A binder for this ribonuclease H protein from Pyrus had to cover a broad patch of aromatic and aliphatic side chains bordered by charges. The chemical problem was to shield that greasy surface from water while accommodating its polar edges. Every structure and binding outcome here came from computation, and none from experiment.

Target sequence: MLKINIDGAWNERSKRGGIGVVIRNDQGVFVAGLTKTFDHIGSPLVSEALAAREGALLATQRGFQNFMLQSDSLQIVTTLNDPSINLSIIGHINEDSKALIASITRAISTYIRRQANGCAHWLARYALLSNFNCTWNGIPSDLILDPILKDVLL

Starting binder: SEELEELNERLFTEIVPILVAMFYEKYGPDAFSPKNEPIVRKHAEIAFEVFRDYVEENEEEEEEDQ

Modelled complex:
Amino acid sequence: MLKINIDGAWNERSKRGGIGVVIRNDQGVFVAGLTKTFDHIGSPLVSEALAAREGALLATQRGFQNFMLQSDSLQIVTTLNDPSINLSIIGHINEDSKALIASITRAISTYIRRQANGCAHWLARYALLSNFNCTWNGIPSDLILDPILKDVLL
Amino acid sequence: SEELEELNERLFTEIVPILVAMFYEKYGPDAFSPKNEPIVRKHAEIAFEVFRDYVEENEEEEEEDQ
């Protein structure tokens, strides 16, 4: 069972949102992920909903057939598990997510505590602050501690 | 000192592999060449600052919950 962690960040002043998506296999190894930023975001909940949609979309595009979508937003998780249709702005985003999830052989949405969602949280805020949009597949081998990164950490 | 060691472990196991993957995807196999050093350094510094803020925030919440 793949685990897909999602989170959204929102800047109230700029009305910009950032999202983070991290996918790990059942061994905890990073498989894929993304960052994206959005303009004209009205609330943090909209950013969270976009994160869920982009996470489900990435999983579908990669052909994953068996995953758990994990969010630290109980409201998003509750909504994604609700079969009723909602046509509000956030409702349309969440209906996209439900349709993507329904197209997958075995996919579920679950609530996790913020402390367990740290990587996605970090990514969402990083995306927002750096305006960095990227989708990646896999992680380079464990020999990748580049000197530039070492220098920044020291 | 214990908290710093835990922060470094989280940093290497979570942030560094992801940053490297993103930089390779964005800039190709030459991501860490000298020509990219200013932009790579800038993004790494933002990522590190965000991670430290997350760790500090999480530690405060755990203390309050006890």
């Amino acid at each position: 069972m793949l685990k897909i962690n999602i989170d959204g960040a929102w800047n109230e002043r700029s009305k910009r949102g950032g999202i983070g998506v991290v996918i790990r296999n059942d061994q905890g190894v990073f498989v894929a992920g993304l960052t994206k930023t959005f303009d004209h975001i009205g609330s943090p909940l909209v950013s969270e909903a976009l994160a869920a949609r982009e996470g489900a979309l990435l999983a579908t595009q990669r052909g994953f057939q068996n995953f758990m979508l994990q969010s630290d937003s109980l409201q998003i998780v509750t909504t994604l598990n609700d079969p009723s249709i909602n046509l509000s702005i956030i409702g349309h985003i969440n209906e996209d997510s439900k349709a993507l999830i329904a197209s997958i052989t075995r996919a579920i949405s679950t609530y996790i505590r913020r402390q367990a969602n740290g990587c996605a949280h970090w990514l969402a805020r990083y995306a927002l602050l750096s305006n960095f949009n990227c989708t990646w597949n896999g992680i380079p081998s464990d020999l990748i501690l580049d000197p530039i990164l070492k220098d920044v950490l020291l | 000192s214990e908290e710093l060691e835990e922060l470094n472990e989280r940093l290497f196991t979570e942030i560094v592999p992801i940053l490297v993957a993103m930089f390779y995807e964005k800039y190709g196999p030459d991501a860490f060449s000298p020509k990219n050093e200013p932009i790579v350094r800038k993004h790494a510094e933002i990522a590190f600052e965000v991670f430290r803020d997350y760790v500090e925030e999480n530690e405060e919440e755990e203390e309050e919950d006890q």

The binder was two helices joined by a loop. Each variant was compared with the parent sequence, the best design up to that point. Mutations are always in the binder, and residues numbered above 66 are always the target's.

## Variant 1: L19F

L19, in the first helix, rested against the target's W122. Phenylalanine was predicted to improve binding greatly, and this became the parent sequence. F19 touched Y126 and L149 instead, suggesting that the larger ring filled hydrophobic space beyond leucine's reach. Other contacts shifted too, with the binder's E14 gaining a salt bridge to the target's R24.

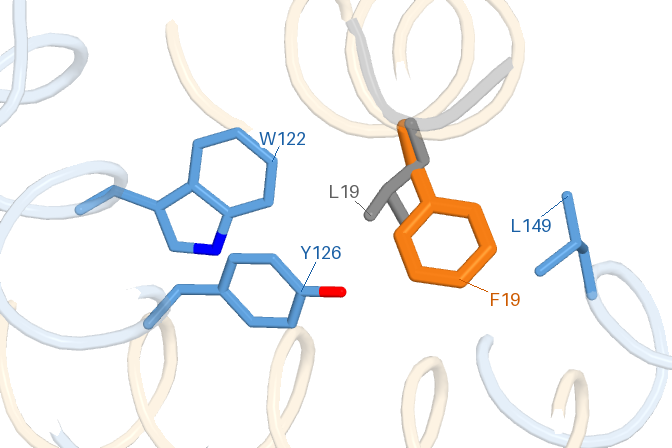
L19F, with the old side chain in gray, the new one in orange and the target's W122, Y126 and L149 in blue. Dashes in these pictures mark polar contacts in a single prediction; some don't hold up in repeat predictions, and the text doesn't count them.

## Variant 2: I15M

I15 also leaned on W122 from the first helix. Methionine left computed binding about level, and the parent sequence stayed. M15 kept the contact, so a flexible hydrophobic chain apparently served as well as a branched one.

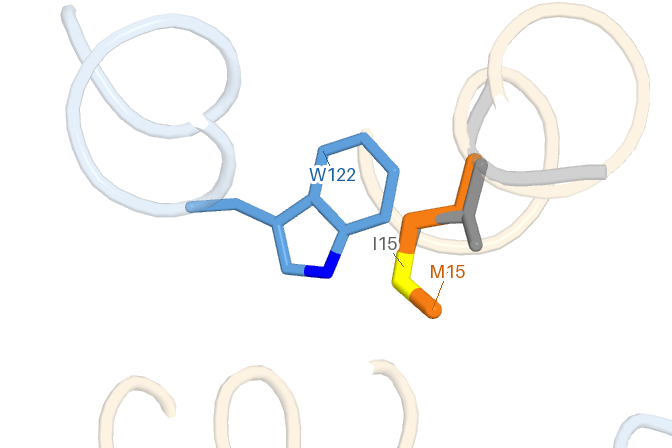
I15M beside the target's W122.

## Variant 3: I18V/E25Q

In the first helix, I18 sat among the target's F30, W122 and W136, while E25 lay against C134 and W136. The pair brought a large predicted loss and was dropped. Both replacements kept those partners, and V18 added L123, so local contacts offered little explanation. The binder's E14, however, lost its hold on the target's R24 and F30.

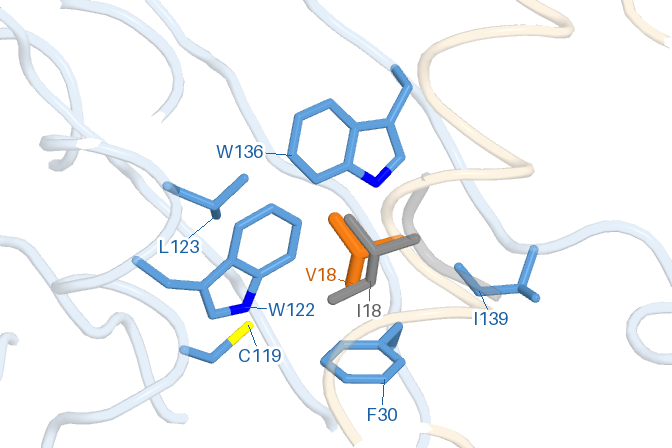
I18V among the target's F30, W122, L123 and W136.

## Variant 4: L11F/E37Y

L11, in the first helix, touched G118 and C119, and E37, in the second, touched I148. This variant was predicted to bind far worse and was discarded. F11 met L154 instead, Y37 met V152, and the binder's E14 again lost its salt bridge. The added bulk may have shifted the binder's seating, though neither ring could be blamed individually.

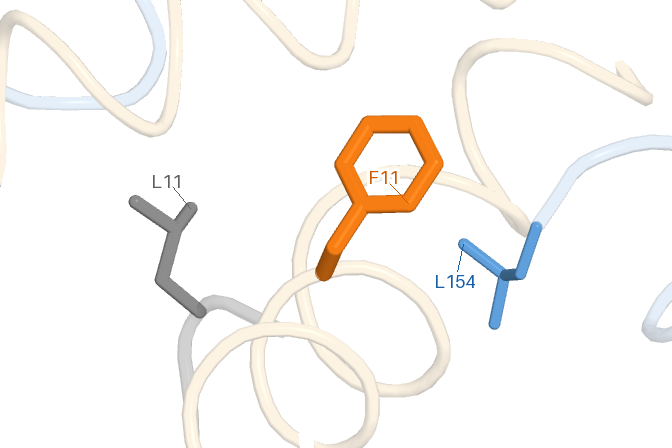
L11F near the target's L154, with the old binder laid onto the new pose.

## Variant 5: I15M/E45K

I15 contacted W122, and E45, in the second helix, lay against V152. Together the mutations were predicted to be harmless, but neither was adopted. M15 held on to W122, while K45 only grazed V152. Tolerance of a charge reversal suggested that position 45 was peripheral.

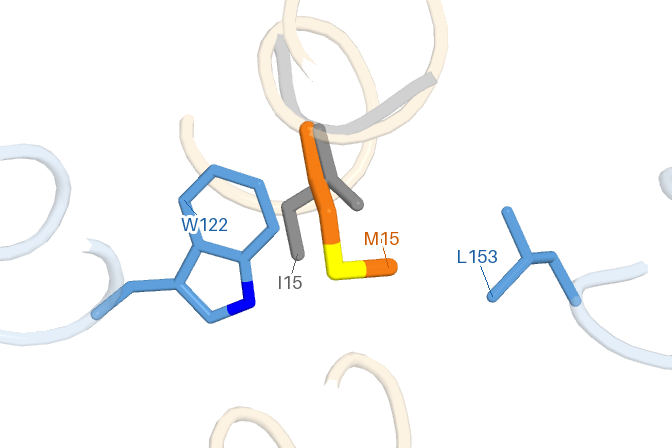
I15M with the target's W122 and L153.

## Variant 6: I15L/M22S

I15 touched W122, while M22 reached from the first helix into a cluster of W122, L123, Y126, F132, C134 and W136. Computed binding went down, and the variant was set aside. L15 kept W122 and added C119, but S22 retained only F132 and W136. A short polar side chain probably left the hydrophobic cluster underfilled, although M22S was not tested alone.

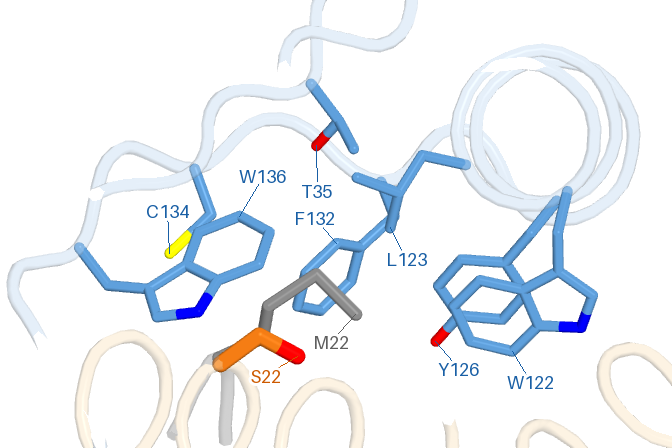
M22S amid the target's W122, L123, Y126, F132, C134 and W136.

## Variant 7: P17Q/V20T

These first-helix positions faced a target loop, P17 touching I139 and L143, and V20 touching L143. The result was a predicted gain, and both mutations joined L19F in the parent sequence. Q17 and T20 had the same partners as before, so contacts did not explain it. Removing proline may have steadied the helix by restoring a backbone hydrogen-bond donor, but the two effects were not separated.

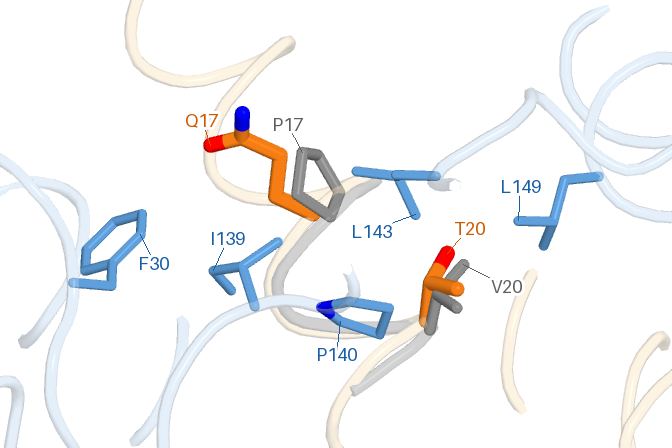
P17Q/V20T beside the target's I139, P140 and L143.

## Variant 8: I18V/E25Q

This pair returned on the updated parent sequence, where I18 still met the target's F30, W122 and W136, and E25 met C134 and W136. This time computed binding hardly moved, and the pair was not kept. Those contacts survived, as did the binder's E14 salt bridge. The contrast with variant 3 could reflect the changed background or uncertainty in the predictions.

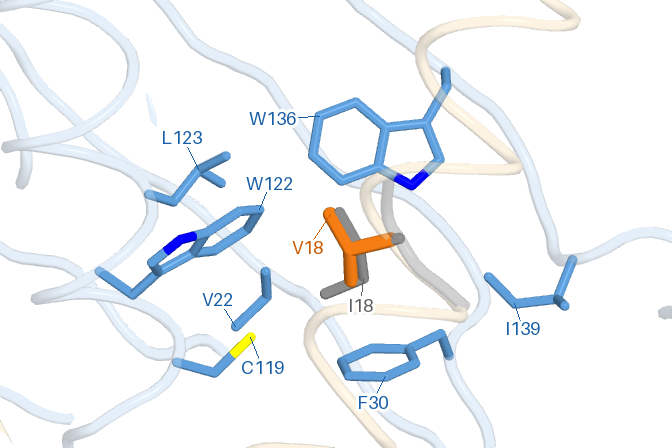
I18V with the target's F30, W122 and W136.

## Variant 9: Q17N/F32N

Q17 touched I139 and L143, and F32, in the binder's loop, rested on D146. The mutations were predicted to impair binding and were dropped. N17 reached only I139, and N32 made no lasting target contact. Losing the ring's packing was one plausible cause, and asparagine's poor fit to helices was another.

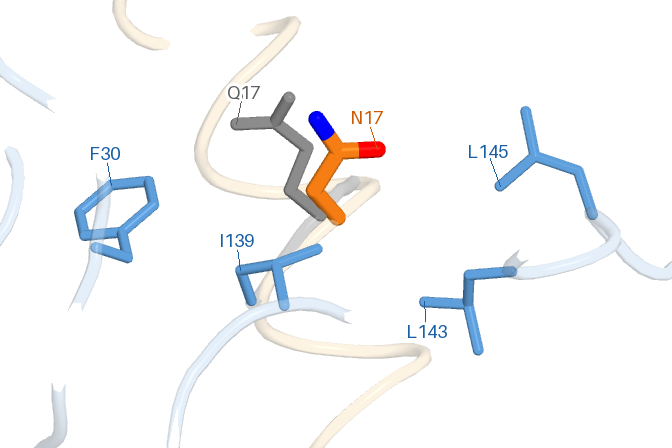
Q17N near the target's I139 and L143.

## Variant 10: L11H/A44I

L11 lay against G118 and C119, and A44, in the second helix, against V152. The variant was predicted to bind worse, so the parent sequence stood. H11 kept only G118, whereas I44 added L149. A polar ring may have suited the close approach to the target's helix less well than leucine.

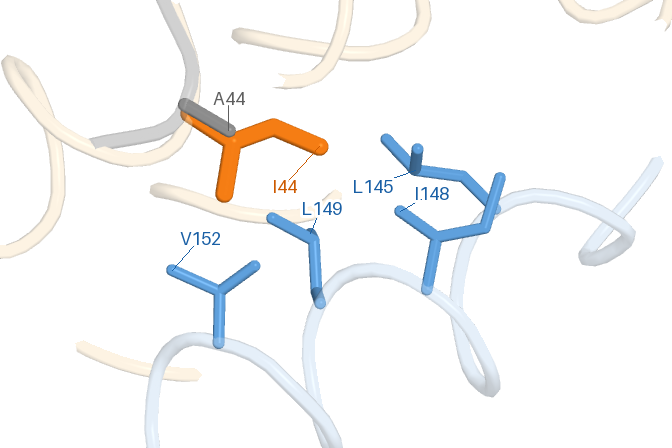
A44I facing the target's I148, L149 and V152.

## Variant 11: F51W/E61R

In the second helix, F51 only brushed W122, and E61 formed a salt bridge with R114. Predicted binding was essentially unchanged, and neither mutation was retained. W51 still made little contact, while R61 lay against R114 despite their like charges. That salt bridge probably contributed little, as is common at exposed edges.

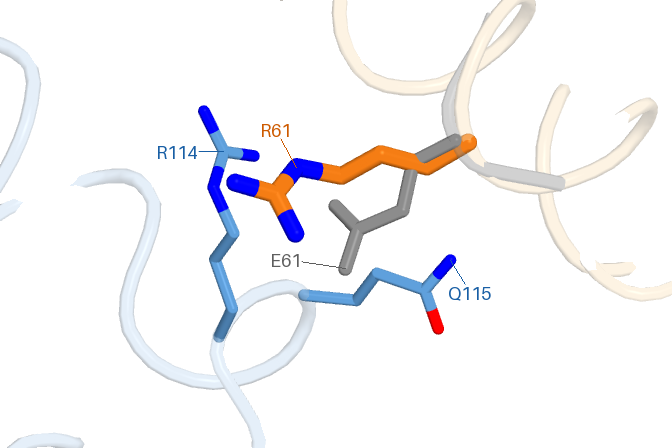
E61R beside the target's R114 and Q115.

## Variant 12: I15M/Y54W

I15 touched W122, while Y54, in the second helix, covered G118 and H121 and hydrogen-bonded to the backbone of R114. The pair was predicted to be harmless and was not carried forward. M15 added L153, and W54 lost the hydrogen bond but lay over Q115, G118 and H121. Aromatic coverage seemed to matter more than the hydroxyl.

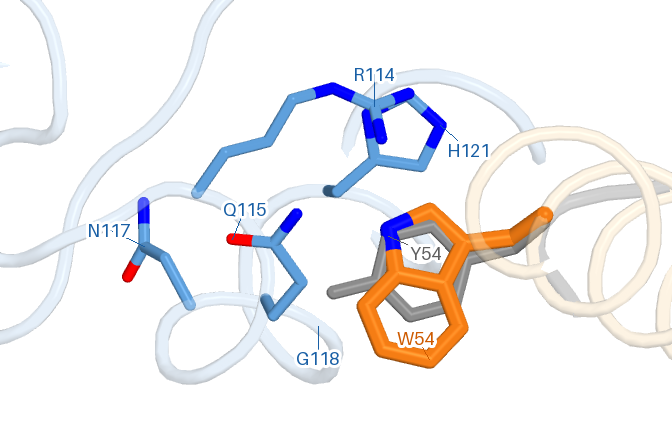
Y54W against the target's R114, Q115, G118 and H121.

## Variant 13: E37Q/A44I

E37 contacted I148, and A44 contacted V152. There was no clear predicted gain or loss, and the parent sequence remained. Q37 lost steady contact, while I44 spread across I148, L149 and V152. Since isoleucine could be accommodated here, L11H became the likelier culprit in variant 10.

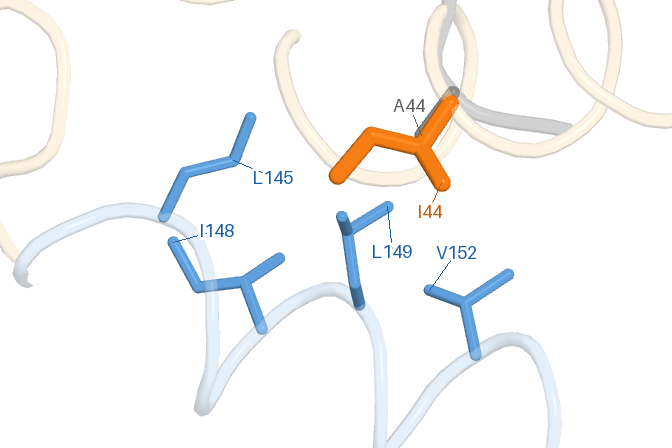
A44I with the target's I148, L149 and V152.

## Variant 14: I18V

I18, nestled against the target's F30, W122 and W136, was now mutated alone. Valine was predicted to bind about equally well and was not adopted. It kept these partners and also touched I139, suggesting that a slightly smaller hydrophobic residue sufficed in this background.

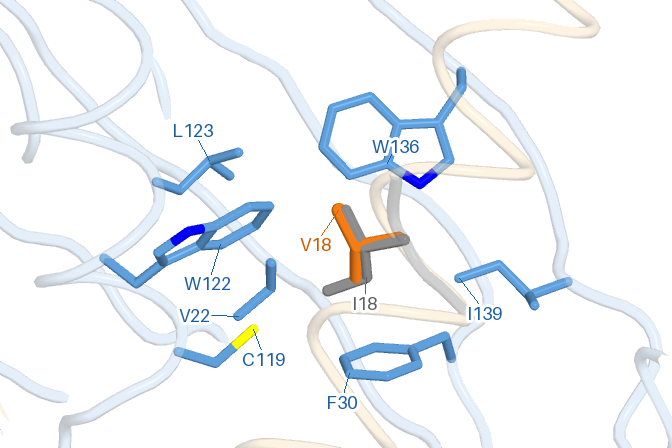
I18V among the target's F30, W122, W136 and I139.

## Variant 15: E45L

E45 rested on V152. With leucine there, computed binding held steady, and the parent sequence was retained. L45 touched the same valine and nothing new, as would be expected at a rim position with little surface to bury.

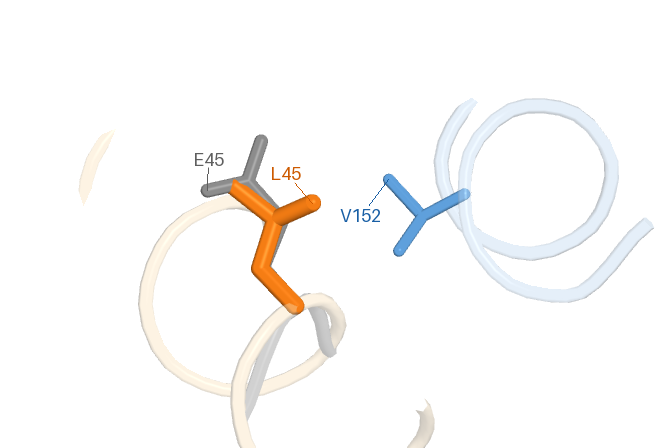
E45L next to the target's V152.

## Variant 16: I18T/Y54K

I18 met the target's F30, W122 and W136, while Y54 covered G118 and H121 and bonded to the R114 backbone. The combination was predicted to be harmful and was dropped. T18 lost the target's F30, and K54 lost G118 and the hydrogen bond while bringing positive charge near R114. Polarity in the aromatic cluster, loss of the tyrosine ring or charge repulsion could each have contributed.

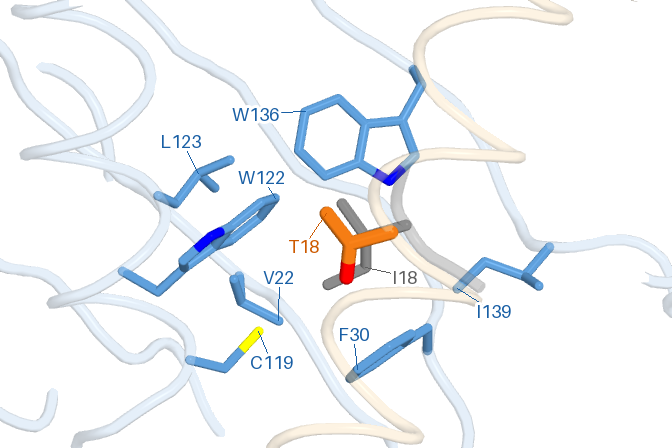
I18T near the target's F30, W122 and W136.

## Variant 17: Q17T/H43L

Q17 touched I139 and L143, while H43, in the second helix, hydrogen-bonded to Y126 and lay against both it and F132. Computed binding stayed about the same, and neither mutation was kept. T17 retained only I139, and L43 only F132. The hydrogen bond thus appeared dispensable, and losing L143 from position 17 seemed unlikely to explain variant 9 by itself.

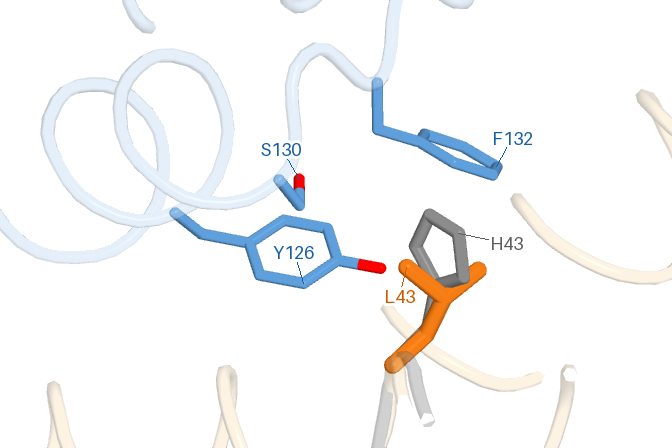
H43L beside the target's Y126, S130 and F132.

## What the target wants

The best design was variant 7, carrying P17Q/L19F/V20T, and it was predicted to bind far better than the start, with a confidently modelled interface.

Final binder: SEELEELNERLFTEIVQIFTAMFYEKYGPDAFSPKNEPIVRKHAEIAFEVFRDYVEENEEEEEEDQ

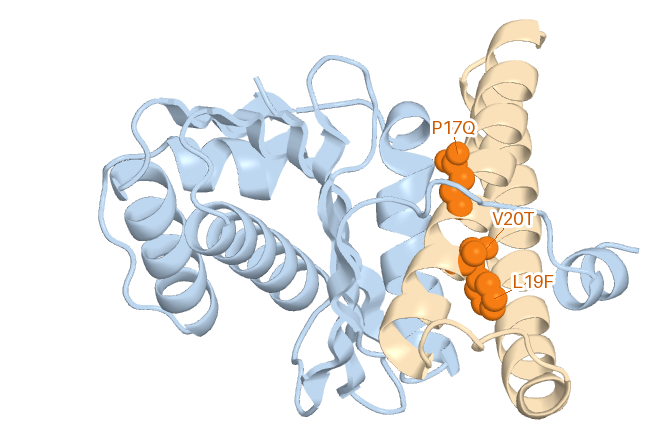
The final complex, with the target in pale blue, the binder in pale orange and side chains that differ from the start as orange spheres.

The predictions favored hydrophobic coverage of the target's W122, Y126, W136 and L149. The clearest evidence was for phenylalanine at binder position 19. Around it, they favored a long nonpolar side chain at 22, aliphatic ones at 15 and 18, leucine at 11, and aromatic rings at 54 and perhaps 32. Glutamine at 17 together with threonine at 20 was preferred to proline and valine.

Binder positions 43, 44, 45, 51 and 61 tolerated changes without a predicted benefit. The predictions argued against rings at 11, small polar residues at 18, 22 or 32, and lysine at 54, although each warning came from paired mutations. Overall, they favored filling the hydrophobic center and keeping it nonpolar over adjusting charges at the rim.